A tryptophan on one of the target's helices sits at the heart of this site, with a strand and several acidic side chains nearby. The target is the UPF0260 protein CMJ17_18230 from Pseudomonadota, and the binder is an 88-residue minibinder.

Target sequence: MSRHKPFWRAKSLEQMTAQEWESLCDGCGLCCLVRFEDEDSGQVIPTRVHCRLFDPETCACSNYAERRKHVPDCIKLTPGNIAKLPWMPLSCAYRRLHEGKDLPAWHPLVTGDPESVHEAGVSIRGQTLNEDELADPEDAWSYAAWDLLEDRSGD

Starting binder: NREKEKEEIKKELEEAIEKADKKGALELVEKYSYLLPKHYEYLIRLLKSKRPFKFKIIFPHRPIKREAKTNKQLLKVIYKIVKSELNQ

Predicted starting complex, target first:
Amino acid sequence: MSRHKPFWRAKSLEQMTAQEWESLCDGCGLCCLVRFEDEDSGQVIPTRVHCRLFDPETCACSNYAERRKHVPDCIKLTPGNIAKLPWMPLSCAYRRLHEGKDLPAWHPLVTGDPESVHEAGVSIRGQTLNEDELADPEDAWSYAAWDLLEDRSGD
Amino acid sequence: NREKEKEEIKKELEEAIEKADKKGALELVEKYSYLLPKHYEYLIRLLKSKRPFKFKIIFPHRPIKREAKTNKQLLKVIYKIVKSELNQ
Repeated sequence: MSRHKPFWRAKSLEQMTAQEWESLCDGCGLCCLVRFEDEDSGQVIPTRVHCRLFDPETCACSNYAERRKHVPDCIKLTPGNIAKLPWMPLSCAYRRLHEGKDLPAWHPLVTGDPESVHEAGVSIRGQTLNEDELADPEDAWSYAAWDLLEDRSGD
Repeated sequence: NREKEKEEIKKELEEAIEKADKKGALELVEKYSYLLPKHYEYLIRLLKSKRPFKFKIIFPHRPIKREAKTNKQLLKVIYKIVKSELNQ
């Protein structure tokens, strides 16, 4: 019984069902943040400004199924594009599994508790501003958050 | 004392913006580098560049391209980044 590997250790990312794939999201909220891209260097600078579809209470997209109709440039993660998004949080399950690492100990799939990501201090819950509160899009520079590039995995 | 220094760099950057003084802003960021450990290298790169600063703002509904062509436009971005680090 307990000798069987969980799906994230037994399957490649391409072999996962849609339900398994979506369950890898830890709810940290980091991928729903407004970011800058420097056109000269290609550097990506995250901010503590969240997408208008992001629900800060649940730390999830409020209209996930139709998000690209309302937010056409929303990130769609696939096994093939993860390596092209180097700004993705180092703690993100999709990135970690792509790199051959296991889920962090605080991941909700490991703990069985959807609150564990927040209790570990990994999520952005309570730390962000809705993009609709910006009078000028460039004011997002005042919320630049280089600390979000740090590894929050805890290993 | 540290809070006095944070207010001083903000005030001096506001004056640099008013005068569009890119060289003065570079000197300020260098002078106060110990207050800006996270952003120092990036700020210096922007302030030393001879090219307009071009960047995208990636809102999930669409990217917005921006360009800081003038010293004043660049220094407004510099000020916001400095303020973001000082307020952490």

All structures and outcomes here are computed rather than measured, so each ranking is a prediction of binding based on a modelled interface.

At the start, the binder's first strand pairs with the target backbone at R35, E37 and E39, while binder residues Y42, F53, F55, V77, K80 and I81 surround the tryptophan, target W141. Each step mutates the working design, the best-ranked binder so far, and is compared with it.

## Step 1: F59→K

Q: What does F59→K, in the binder's first strand, do?

A: The ranking holds about level, and F59 stays. The phenylalanine lies against target V34, E131, L134 and P137. Lysine trades these contacts for a salt bridge to E131 and brings its charge near target R52, while binder H61 loses its hydrogen bond to E131. With new polar contacts elsewhere, gains and losses may cancel.

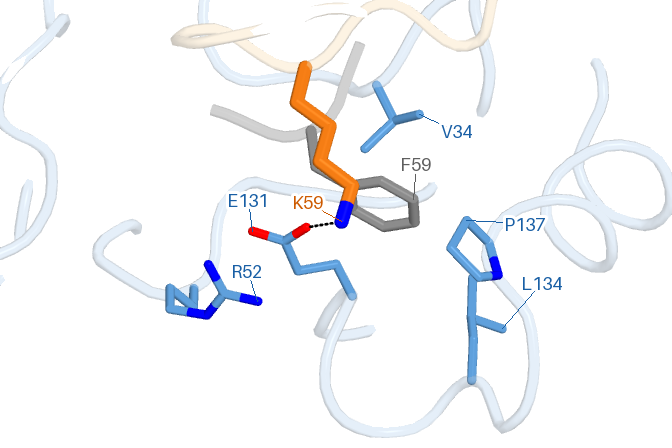
F59→K, with the old side chain in gray, the new one in orange and target V34, R52, E131, L134 and P137 in blue. Throughout, dashed lines are the polar contacts of just the one model drawn; the description keeps to bonds found in a majority of the models.

## Step 2: H61→F

Q: How does H61→F, in the loop after that strand, fare?

A: It ranks about the same and is not kept. Histidine touches target V71 and hydrogen-bonds to E131, whereas phenylalanine meets target I75 and W87. The new nonpolar contacts plausibly make up for the lost bond.

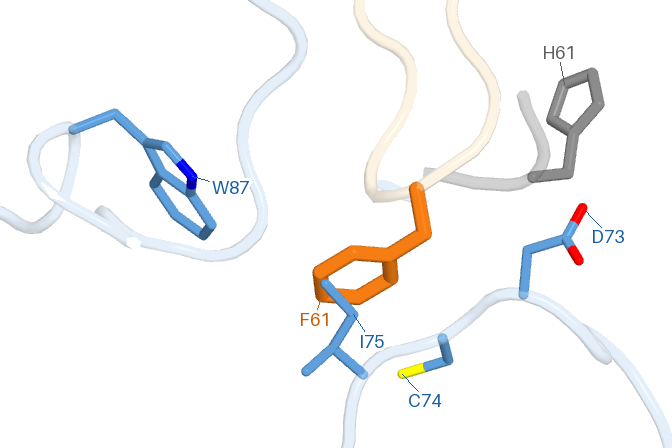
H61→F near target D73, C74, I75 and W87, with the old binder laid onto the new pose.

## Step 3: Y42→R

Q: What follows from Y42→R in the binder's third helix?

A: The modelled interface deteriorates, so Y42 remains. Tyrosine hydrogen-bonds to target D38 and rests against I45, W141 and W146. Arginine keeps only W146 of these and bonds to target Q43 instead. A flexible, charged chain probably fills this largely nonpolar space less well than a ring.

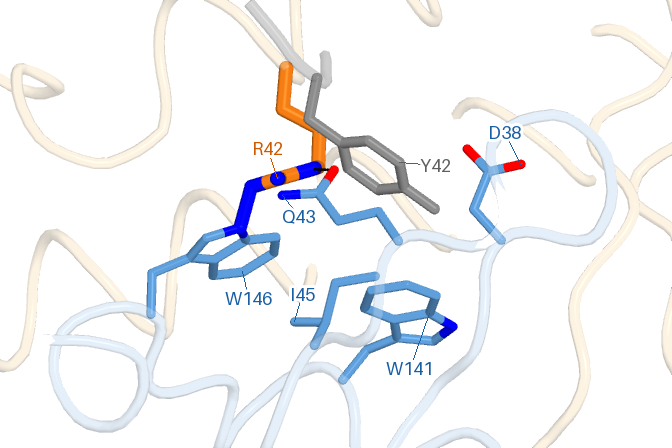
Y42→R among target D38, Q43, I45, W141 and W146.

## Step 4: K83→E

Q: K83→E reverses a charge on the binder's fourth helix. What is the result?

A: The design ranks better, and E83 is carried forward. Lysine has no stable target partner, while glutamate accepts a hydrogen bond from target S142. That added link may explain the gain, which comes despite the loss of a backbone bond between binder P60 and target C74.

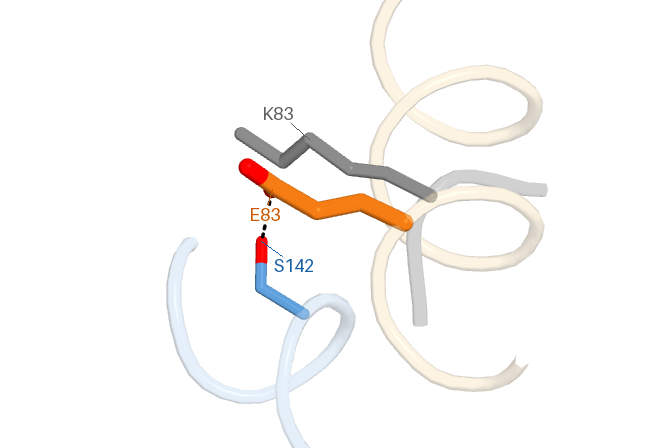
K83→E beside target S142.

## Step 5: F59→L

Q: What happens when F59→L puts a smaller nonpolar residue in the first strand?

A: The ranking barely moves, and the working design keeps F59. Leucine still reaches target V34 but gives up the ring's contacts with E131 and P137. A new salt bridge between binder R66 and target D136 may offset this.

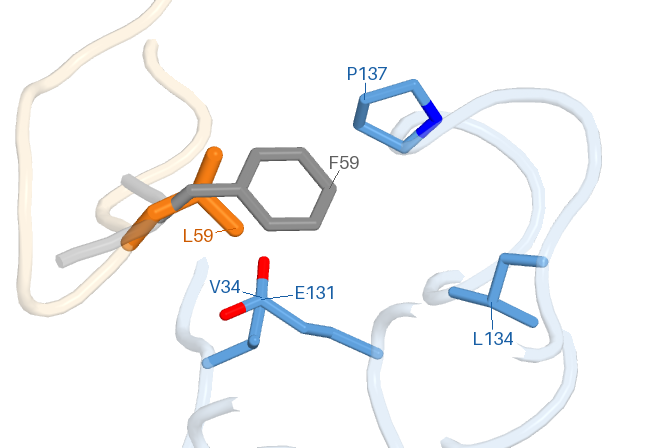
F59→L with target V34, E131, L134 and P137.

## Step 6: F53→P

Q: How does the first strand respond to F53→P?

A: The design ranks far worse, and the mutation is dropped. Phenylalanine leans on target W141, whereas proline only grazes target D40. Binder F55 also loses target E138, and binder K80 and E83 lose target S142. Proline restricts the backbone and lacks an amide hydrogen, so it may distort the strand as well as uncover W141.

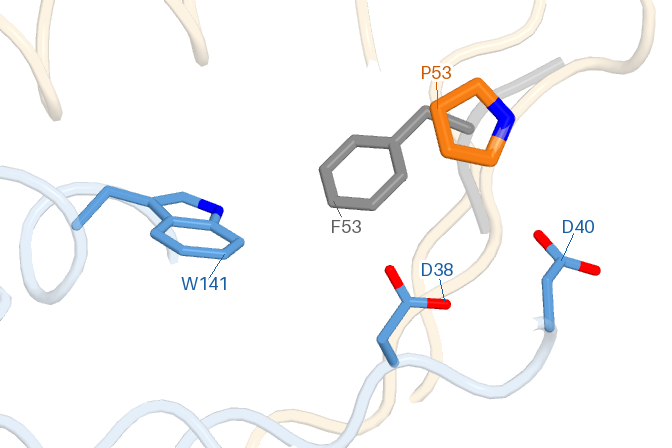
F53→P near target D38, D40 and W141.

## Step 7: Y42→F and S84→N

Q: What comes of pairing Y42→F in the third helix with S84→N in the fourth?

A: The pair ranks worse, and neither is kept. F42 has nonpolar contacts with target I45, W141 and W146 but lacks the hydroxyl that bonds to D38. S84 fits against target S142, Y143 and A144; the larger N84 bonds to the backbone there, while binder K80, E83 and Q88 lose contacts with that stretch. Either mutation could be responsible.

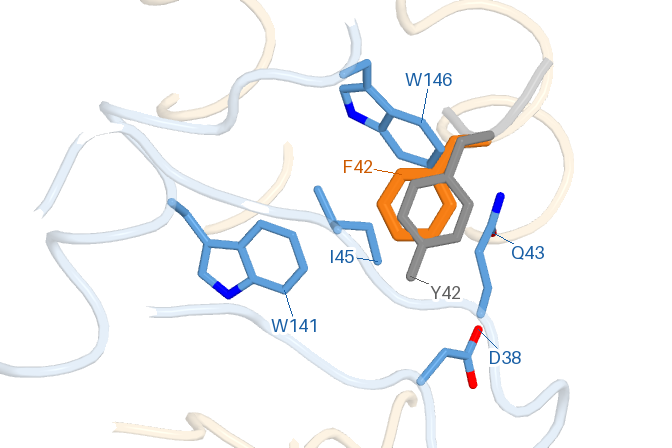
Y42→F among target D38, Q43, I45, W141 and W146.

## Step 8: R51→V and K80→H

Q: Where does the binder rank with R51→V in a loop and K80→H in the fourth helix?

A: It ranks worse, leaving the working design unchanged. Valine gives up the salt bridge to target D40. Histidine stays against target W141 and hydrogen-bonds to S142, but loses the bridge to D139. Removing positive charge opposite an acidic surface is a plausible cause, though the two effects cannot be separated here.

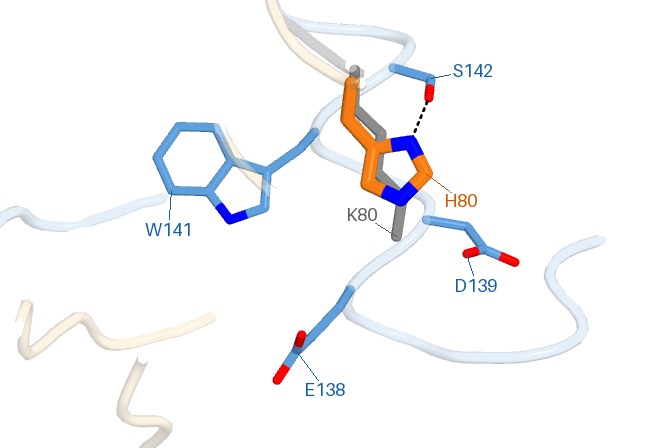
K80→H beside target E138, D139, W141 and S142.

## Step 9: R51→K and P63→T

Q: What about R51→K in that loop, together with P63→T in the second strand?

A: The modelled interface improves, and both mutations join the working design. Lysine preserves the salt bridge to target D40, and neither proline nor threonine at binder position 63 has a lasting target contact. The contacts do not explain the gain or show which mutation supplies it.

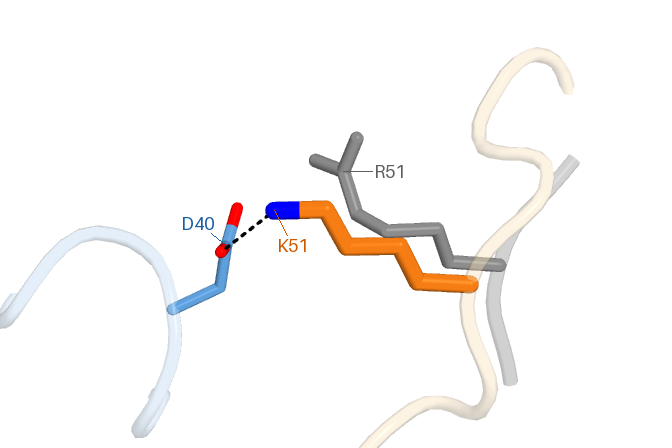
R51→K opposite target D40.

## Step 10: K80→Q

Q: K80→Q removes a charge from the fourth helix. How does it rank?

A: About the same, so K80 stays. Glutamine loses the salt bridge to target D139 but still lies against W141 and S142. It hydrogen-bonds to S142 as binder E83 stops doing so. The D139 bridge therefore looks dispensable in this setting.

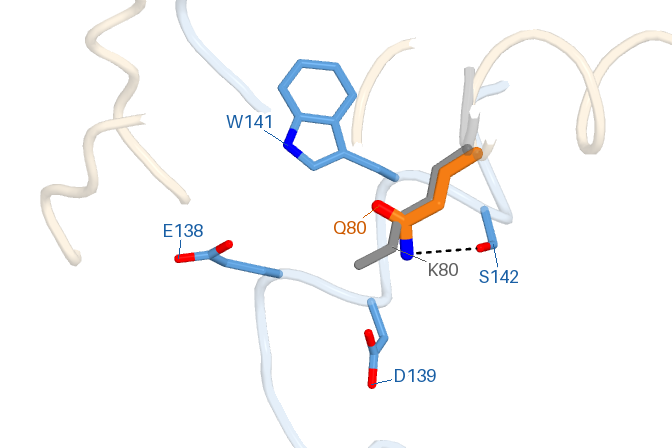
K80→Q with target E138, D139, W141 and S142.

## Step 11: R45→N and H61→Y

Q: What is the effect of R45→N in the third helix plus H61→Y in the loop between the strands?

A: There is no clear change, and neither is carried forward. R45 only brushes target S41 and Q43, and asparagine finds no regular partner. Tyrosine keeps histidine's contact with target V71, adds C51 and hydrogen-bonds to R52 and E131. These extra contacts do not translate into a better rank for the pair.

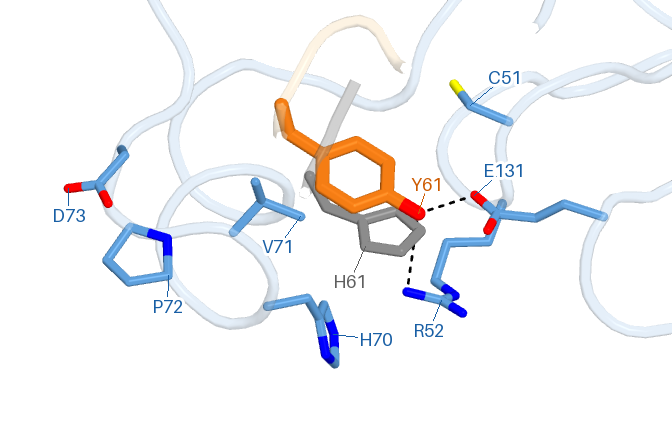
H61→Y near target C51, R52, V71 and E131.

## Step 12: R62→G

Q: What happens when R62→G removes a side chain from the second strand?

A: This variant ranks better and becomes the working design. Arginine sits near target R52, another positive charge, whereas glycine merely skims target D73. Binder P60 gains contact with target V71 and a backbone bond to D73, and binder R45 forms a salt bridge to target D38, although binder Y42 loses target I45. Less repulsion and a more flexible backbone may let the neighbouring loop settle.

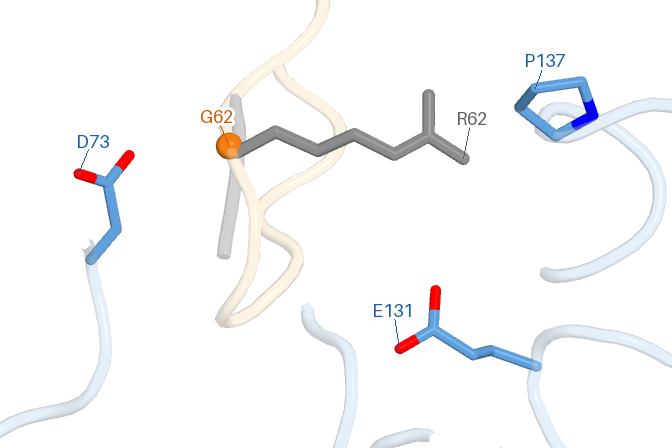
R62→G with target D73, E131 and P137.

## Step 13: F55→L

Q: How does F55→L, within the first strand, compare?

A: It roughly ties, and F55 is retained. Leucine keeps target F36 and W141 and touches D38 in place of E138. Binder F53 loses its contact with W141 while binder H39 gains one, suggesting that the cluster can rearrange around a smaller hydrophobic residue.

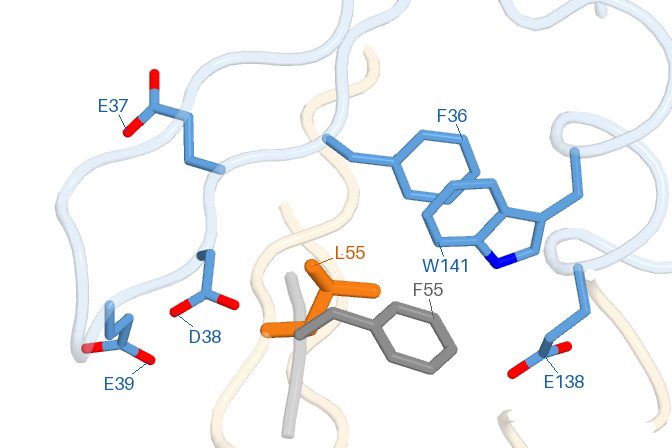
F55→L among target F36, D38, E138 and W141.

## Step 14: Q88→S

Q: What does Q88→S do at the binder's C-terminus?

A: The modelled interface is neither better nor worse, so Q88 stays. Glutamine hydrogen-bonds to the backbone of target A144, while the shorter serine makes no consistent contact. A bond from a chain end, which is often mobile, may count for little.

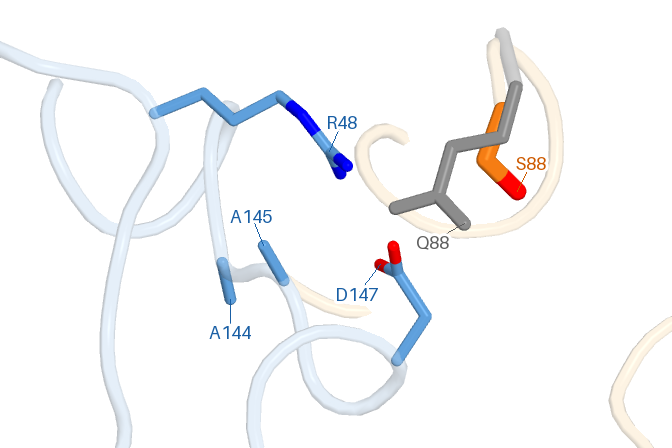
Q88→S near target R48, A144, A145 and D147.

## Step 15: F59→W and G62→N

Q: How do F59→W in the first strand and G62→N in the second fare together?

A: The modelled interface deteriorates, and both are discarded. Tryptophan keeps the contacts with target V34, E131 and P137 and adds a hydrogen bond to E131. Asparagine, like glycine, hardly meets target D73. However, the contacts that binder P60 and R45 gain in step 12 disappear. That hints at a role for glycine, though the bulkier ring could also be the cause.

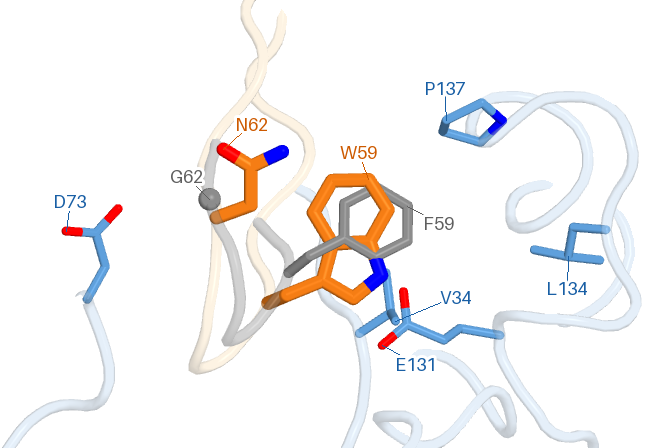
F59→W and G62→N with target V34, D73, E131, L134 and P137.

## Step 16: F59→L

Q: What does F59→L do in a binder that now carries K51, G62 and T63?

A: Here it ranks worse, and F59 stays. As in step 5, leucine keeps target V34 but loses E131 and P137, and binder R66 gains a bridge to target D136. This time R66 also stops resting against target E138. The cost of leucine seems to depend on its surroundings, though the contacts do not settle why.

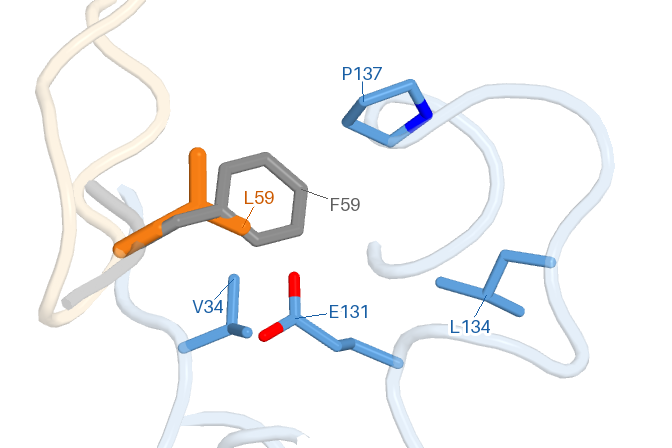
F59→L beside target V34, E131, L134 and P137.

## The overall best

The working design from step 12 ranks highest, carrying R51→K, R62→G, P63→T and K83→E. It ranks far better than the start, and its interface is predicted with confidence.

Final binder: NREKEKEEIKKELEEAIEKADKKGALELVEKYSYLLPKHYEYLIRLLKSKKPFKFKIIFPHGTIKREAKTNKQLLKVIYKIVESELNQ

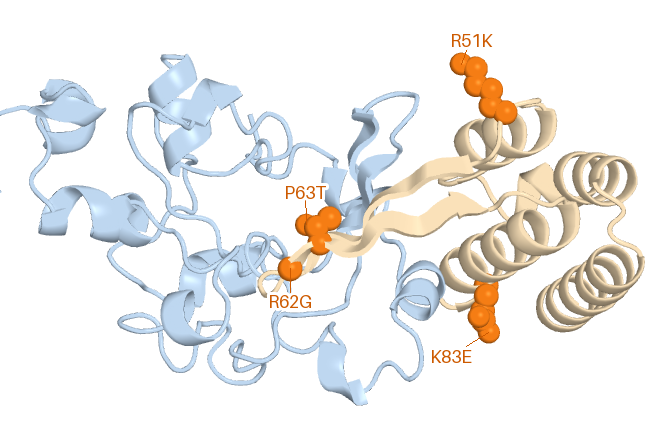
The whole final complex, with the target in pale blue, the binder in pale orange and the side chains that differ from the start as orange spheres.

## What this target wants

The predictions favor a binder strand that pairs with the target backbone through K54, K56 and I58, along with a largely hydrophobic shell around target W141. In that shell they favor tyrosine at binder position 42, which also bonds to target D38, and phenylalanine at 53. Binder position 55 tolerates leucine, and 80 tolerates glutamine. Nothing tried at binder position 59 outranks phenylalanine, while 61 accepts other aromatic rings and 88 accepts serine.

Around the edge, the better-ranked binders place a positive residue at 51 opposite target D40, glutamate at 83 beside target S142, and glycine in place of an arginine at 62 near target R52.

The predictions argue most strongly against proline at binder position 53, and also against arginine at 42. Y42→F with S84→N, R51→V with K80→H, and F59→W with G62→N are disfavored as pairs, with the cost of each single mutation unresolved.